Side-chain swaps in a minibinder against TsaE

The binder covered a patch of its target where the edge of a helix met several loops, a surface mixing charged side chains, hydrophobic ones and exposed backbone. The target was the tRNA threonylcarbamoyladenosine biosynthesis protein TsaE from an unclassified member of the Flavobacteriaceae, and the binder was a 68-residue design built around two helices. All structures and outcomes here were computed, so each ranking reflects a prediction about the interface rather than an experiment.

Target sequence: MIYFCTMVLEYTLEEIDRVAEQLIDSFTHSIVAMSGQMGSGKTTLVQAIVSQLGSDETVSSPTFGLVHEYNIPNGKLIHMDLYRLEQQSELEQLGFDDYISTGNLCLIEWPELAAKHIQGGCHHLNIEWVNDHKRKLNFK

Starting binder: MSELERMYAEAKDEYERHVRVVKAYEDELSKKEGKELRALKIFRIMSLARLAVLIEEERERRAREGNQ

Folding the sequences together gives this model.
């Protein structure tokens, strides 16, 4: 049993697979709200997570499609980018609640518009750019 | 109490299937390591998340029926 709910660490691209394993081992919710500036490495970390869950699929940014789904053992990883959404009605038209109600693993970039939909039932993962070689994450 | 029992009866079939999935994977926990263990843990989390949704949807459906 794990009581601890906050993790802070710095990492390089060479360490990203190990970091992804540590994150997965710390999951207790199926929903992860991801934040960080554009270019902070959110999608690169999602790729590492998908790989560590045993998937061969290549992850690409869901900027245009808003939602990308990846097969993982026993389910799916749903990767969303809500950056371009401005209103609650657009979130509803996307079918956001339908995605999160499946129980599948959901990694959501730019989650602020969806805050009420995931309140109390998600992890928060912030990624900061430190320099070209290093990132810092805060996970809770 | 009988109203709550009826709420669960309609969702009972899907609920029991997910419970069986969760229990079967718990029996495998001590036998797995590495990527297999992680996949098993994530599958359990996904099933529990789905179960929570099913329970809440049933509660809301019953509350709406009671108001009509």
């Amino acid at each position: 049993m794990i009581y601890f709910c906050t993790m802070v660490l710095e990492y390089t691209l060479e360490e990203i697979d190990r970091v992804a394993e540590q994150l997965i081992d710390s999951f207790t919710h199926s929903i992860v709200a991801m934040s960080g500036q554009m270019g902070s490495g959110k999608t690169t970390l999602v790729q590492a997570i998908v790989s560590q869950l045993g998937s061969d699929e290549t992850v690409s940014s869901p900027t245009f499609g808003l939602v990308h789904e990846y097969n993982i053992p026993n389910g799916k990883l749903i990767h969303m980018d809500l950056y371009r959404l401005e209103q609650q009605s657009e979130l509803e038209q996307l079918g956001f609640d339908d995605y999160i109600s499946t129980g599948n693993l959901c990694l959501i970039e730019w989650p602020e518009l969806a805050a009420k939909h995931i309140q109390g039932g998600c992890h928060h993962l912030n990624i900061e750019w430190v320099n070209d070689h290093k990132r810092k994450l805060n996970f809770k | 109490m009988s109203e709550l029992e009826r709420m669960y009866a309609e969702a009972k079939d899907e609920y029991e299937r997910h419970v069986r999935v969760v229990k079967a994977y718990e029996d495998e926990l001590s036998k797995k390591e590495g990527k297999e263990l992680r996949a098993l843990k994530i599958f359990r989390i996904m099933s529990l998340a789905r179960l929570a949704v099913l329970i809440e949807e049933e509660r809301e459906r019953r509350a709406r029926e009671g108001n009509q």

In the starting model, the binder's second helix made the contacts. Binder R38 formed a salt bridge with target D25, binder I42 lay against target I24, F27 and L53, and binder I45 followed the target loop from F27 to S30. Farther along, binder M46, R50 and V53 met the target stretch from S101 to N104. Every swap below was made in the binder, and each trial was compared with the baseline, the best design up to that point.

Trial 1. K41Q replaced a second-helix lysine that had no steady contact with the target. The variant ranked far lower, and the starting design remained the baseline. No reliable pose was predicted. The swap removed a positive charge near target D25, but the starting contacts did not explain so large a drop.

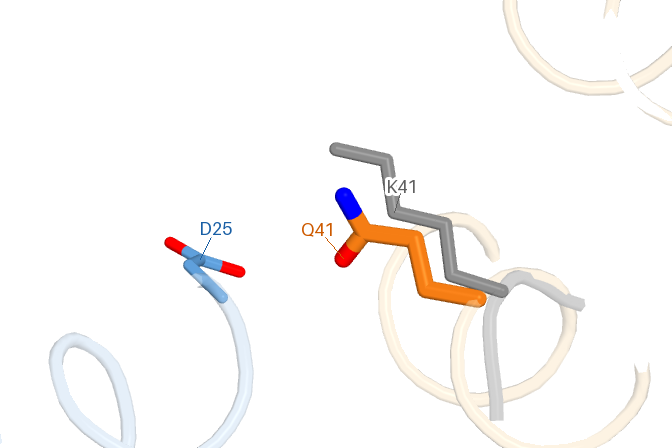
Binder swap K41Q near target D25, with the old side chain gray, the new one orange and target residues blue. In every panel, a dashed line is a polar contact in that particular model; the text goes by what most predictions agree on, which may be fewer bonds.

Trial 2. Y25I/L40P changed one residue in each helix, neither in steady contact with the target. The pair ranked far lower and was dropped. The model could not place this binder with confidence. Proline lacks the backbone NH that a helix needs, so P40 may have distorted the contact helix, although Y25I could have contributed.

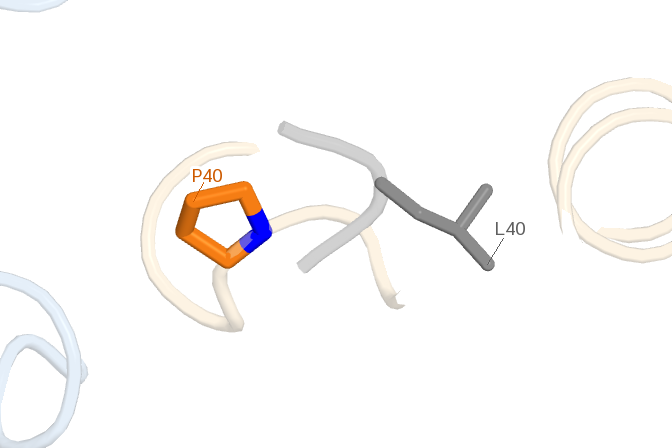
Binder swap L40P, with no target residue close enough to be drawn.

Trial 3. A49N put a polar amide in place of an alanine that only grazed target S30 and G103. This design ranked far below the baseline, with no dependable pose. A plausible reading was that asparagine, which favors neither helices nor burial without hydrogen-bond partners, suited this close approach poorly.

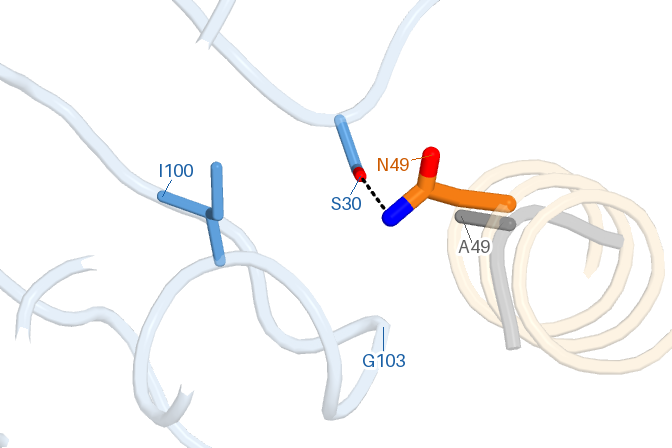
Binder swap A49N with target S30, I100 and G103.

Trial 4. Y25D/I42W changed a tyrosine with no regular target contact and the isoleucine resting on target I24, F27 and L53. The result ranked far lower and was discarded. Again the complex had no convincing arrangement. Tryptophan may have been too bulky for that hydrophobic patch, but the aspartate could also have unsettled the first helix.

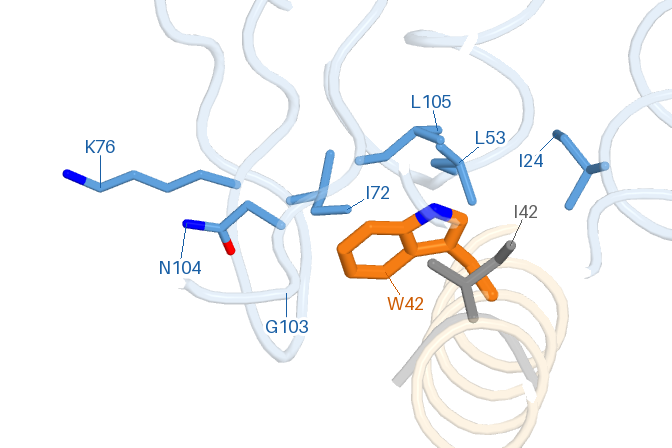
Binder swap I42W among target I24, L53, I72, K76 and G103 to L105.

Trial 5. Y25H/V53M altered the same tyrosine and a valine that lay against target S101. The ranking was about level, so the baseline stayed. H25 made no steady contact, while the longer M53 reached target I100 as well as S101. Binder K41 gained hydrogen bonds to the backbone of target I24, D25 and F27, and binder R50 lost its packing on target T102. The added contacts brought no net advantage.

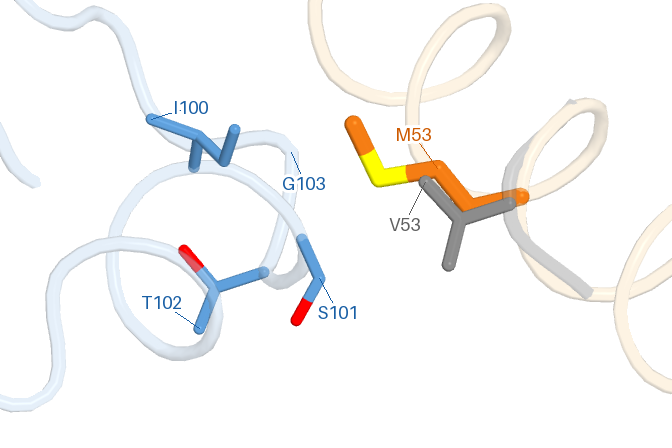
Binder swap V53M beside target I100 to G103.

Trial 6. E26R reversed the charge of a first-helix residue that had no steady target contact. It ranked higher and became the baseline. R26 made no steady contact either, but binder K41 now hydrogen-bonded to the backbone of target I24, D25 and F27. Those bonds had also appeared in trial 5 without a gain, so they were an incomplete explanation. A more positive binder may have better suited the acidic target E21 and D25.

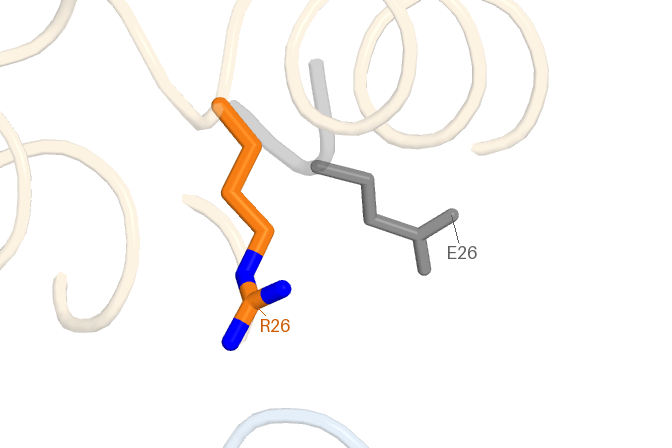
Binder swap E26R, with no target residue within drawing range.

Trial 7. E33M/I45L replaced a glutamate with no lasting target contact and the isoleucine lying along target F27 to S30. Together they ranked far lower, and neither was kept. M33 stayed off the target, L45 held F27, T28 and H29 but lost S30, and binder K35 picked up target G54. These modest shifts did not account for the drop, and the two swaps could not be separated.

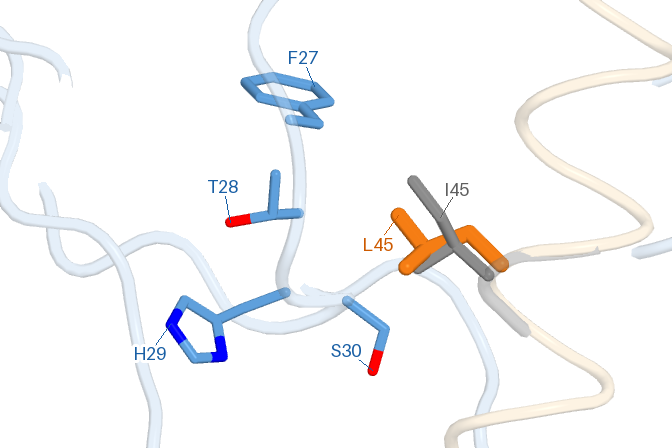
Binder swap I45L along target F27, T28, H29 and S30.

Trial 8. R26A/E56Q removed the new arginine and neutralized a second-helix glutamate, neither of which steadily touched the target. The variant ranked lower, leaving R26 in the baseline. The new residues made no steady contacts. Binder R38 exchanged its salt bridge with target D25 for hydrogen bonds to target Q52, and binder K41 lost its bonds to the backbone of target I24 and D25. One or both swaps seemed to have loosened the hold around D25 indirectly.

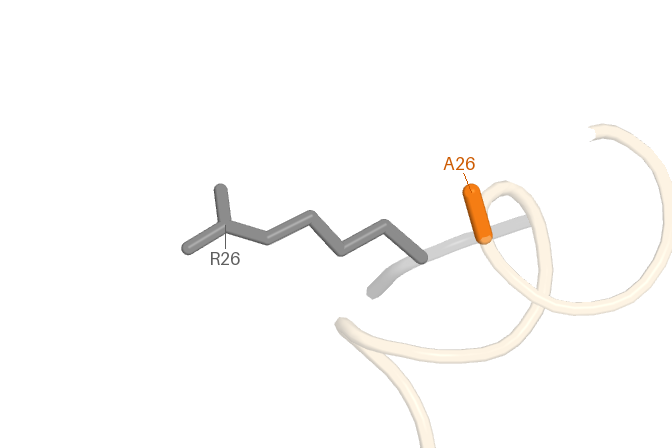
Binder swap R26A, with no target residue near enough to appear.

Trial 9. K35R/R50I changed a lysine resting on target Q52 and an arginine hydrogen-bonded to the backbone of target S101. This pair ranked far lower and was set aside. R35 still lay on Q52, whereas I50 sat against target T102 and G103 without the hydrogen bond. A branched hydrocarbon may have been a poor partner for this polar stretch, though the swap was not tested alone.

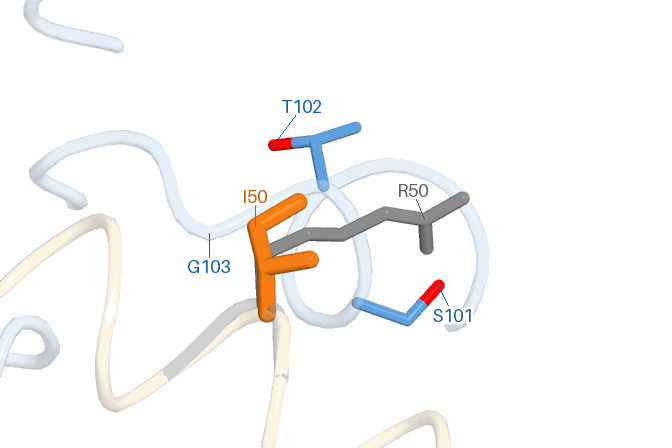
Binder swap R50I beside target S101, T102 and G103.

Trial 10. K12S/A49Q replaced a first-helix lysine without steady target contact and the alanine that, in this baseline, sat against target G103. The design ranked lower and was not carried forward. S12 made no steady contact, and Q49 left G103 and merely brushed target S30, I31 and I100. As in trial 3, an amide seemed ill suited to position 49, although K12S may have played a part.

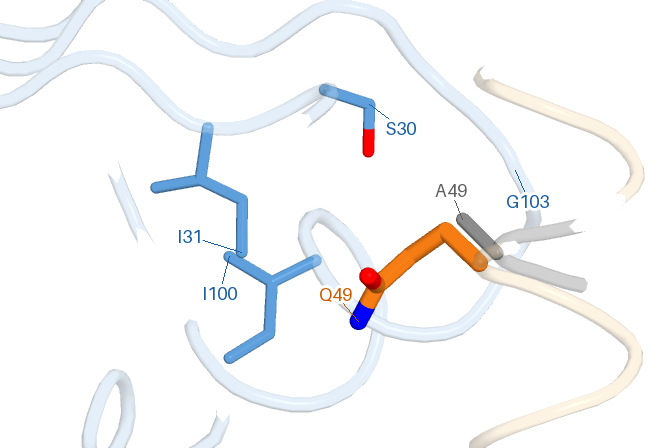
Binder swap A49Q with target S30, I31, I100 and G103.

Trial 11. M46R/A49V changed the methionine covering target I72 and G103 to L105, along with the alanine on G103. The combination ranked higher, and both swaps entered the baseline. R46 touched only G103 and N104, V49 kept G103, and binder K35 gained target G54. Binder I42 lost target I24 and F27, and binder R50 lost its bond to the S101 backbone, so the gain came despite several lost contacts. Valine may have filled the space over the glycine better without burying a polar group, but neither swap was isolated.

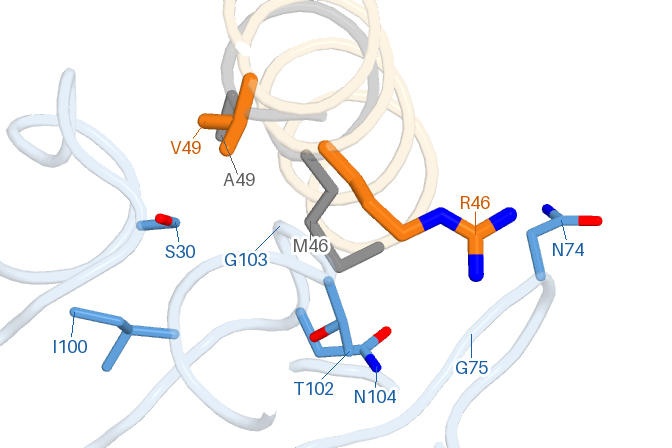
Binder swaps M46R and A49V with target S30, N74, G75, I100 and T102 to N104.

Trial 12. S30I replaced a serine in the loop between the binder's helices, where it had no steady target contact. The swap ranked far lower and was dropped. The isoleucine did not engage the target either, so contacts offered no explanation. Its bulky, branched side chain may have disfavored the turn that positioned the helices.

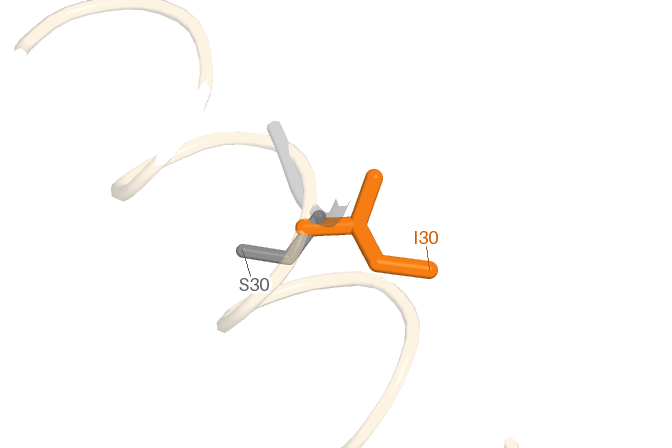
Binder swap S30I, with no target residue close enough to be shown.

Trial 13. I45H/R46Y placed aromatic rings where isoleucine had met target F27 to S30 and arginine had met target G103 and N104. The variant ranked far below the baseline and was discarded. No trustworthy pose emerged. Rigid rings side by side may have fitted badly against these loops, though either one could have been responsible.

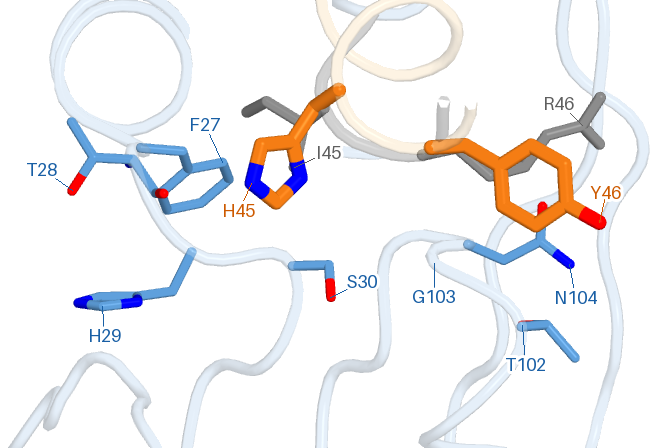
Binder swaps I45H and R46Y with target F27 to S30 and T102 to N104.

Trial 14. E14N/R46M changed a first-helix glutamate lacking steady contact and restored methionine where arginine lay on target G103 and N104. The ranking was essentially unchanged, and the baseline kept E14 and R46. N14 stayed off the target, M46 touched G103, and binder R50 gained a hydrogen bond to the backbone of target T102. Position 46 apparently accepted either long, flexible side chain. This pointed toward V49 as the source of the gain in trial 11, although E14N blurred the comparison.

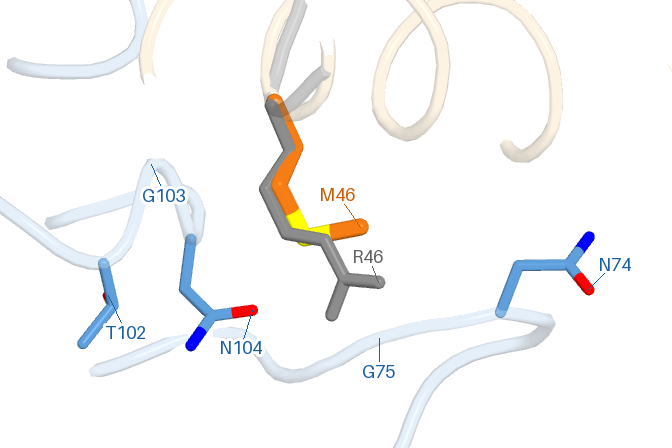
Binder swap R46M with target N74, G75 and T102 to N104.

Trial 15. K41Q/I45L changed the lysine bonded to the backbone of target I24, D25 and F27 and the isoleucine along target F27 to S30. The pair ranked higher and became the baseline. Q41 kept the bond to I24, and L45 lay on H29 and S30. The first helix also joined in: binder K23 rested on target D25, and binder R26 formed a salt bridge with D25, though it came near the like-charged target R18. Giving up the lysine may have freed D25 for R26, which the design in trial 1 lacked. Both swaps had appeared in far lower-ranking variants, so their value evidently depended on the surrounding sequence.

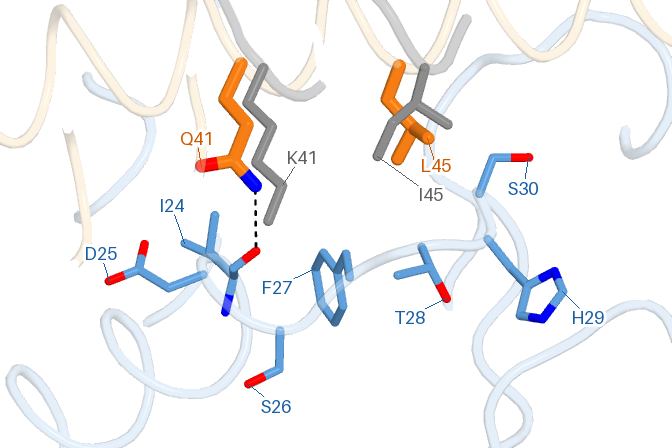
Binder swaps K41Q and I45L along target I24 to S30.

Trial 16. Q41P/R50T replaced the glutamine bonded to the backbone of target I24 and an arginine that by now only skimmed target T102. The design ranked far lower, and the baseline stood. The prediction gave no reliable pose. Proline could not donate the hydrogen bond and probably disrupted the helix, while threonine, also a weak helix former, may have added to the damage.

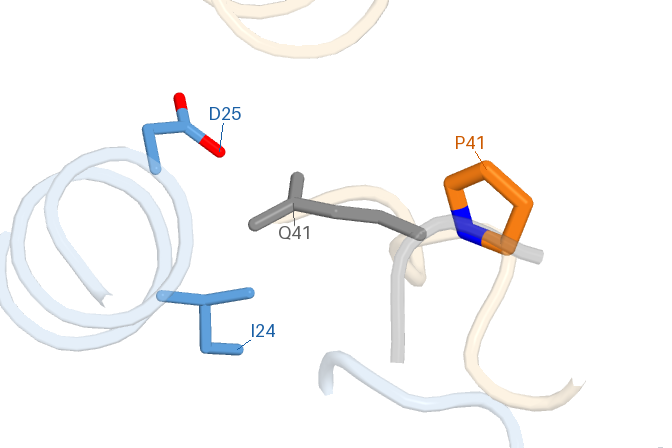
Binder swap Q41P near target I24 and D25.

The best design overall came from trial 15 and carried E26R/K41Q/I45L/M46R/A49V. It ranked far higher than the start, and its interface was predicted with confidence.

Final binder: MSELERMYAEAKDEYERHVRVVKAYRDELSKKEGKELRALQIFRLRSLVRLAVLIEEERERRAREGNQ

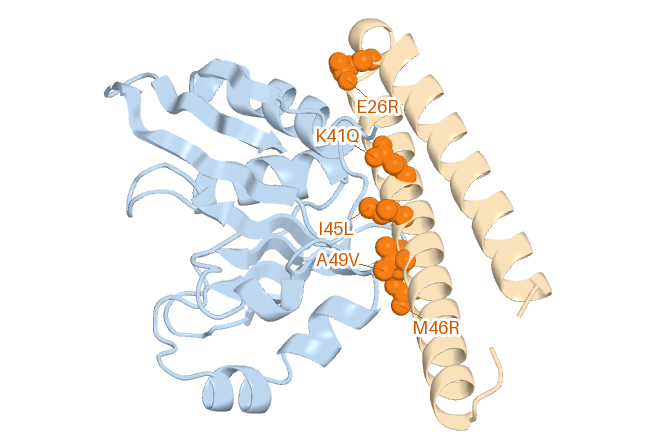
The final complex, with the target pale blue, the binder pale orange and side chains that differ from the start as orange spheres.

The predictions favored charged and polar partners for the target helix bearing R18, E21 and D25. Binder R38 formed salt bridges with E21 and D25, R26 with D25, and D27 with R18. Binder Q41 and Y15 hydrogen-bonded to the backbone of target I24 and F27, respectively.

Beside these, the models favored aliphatic side chains of moderate size: binder I42 on target L53 and L105, L45 on target H29 and S30, and V49 on target G103. Position 46, also over G103, appeared to need a flexible chain, either arginine or methionine. Binder K35 on target Q52 and G54, A39 on target P73 and F43 on target N74 completed the interface, though the last two were never varied.

The predictions argued against an amide at binder position 49 and isoleucine at loop position 30. On the weaker evidence of paired swaps, they also disfavored proline in the contact helix, rings at 42, 45 and 46, and short branched replacements for R50. The preference for Q41 and L45 emerged only when they came together in a design already carrying R26, R46 and V49.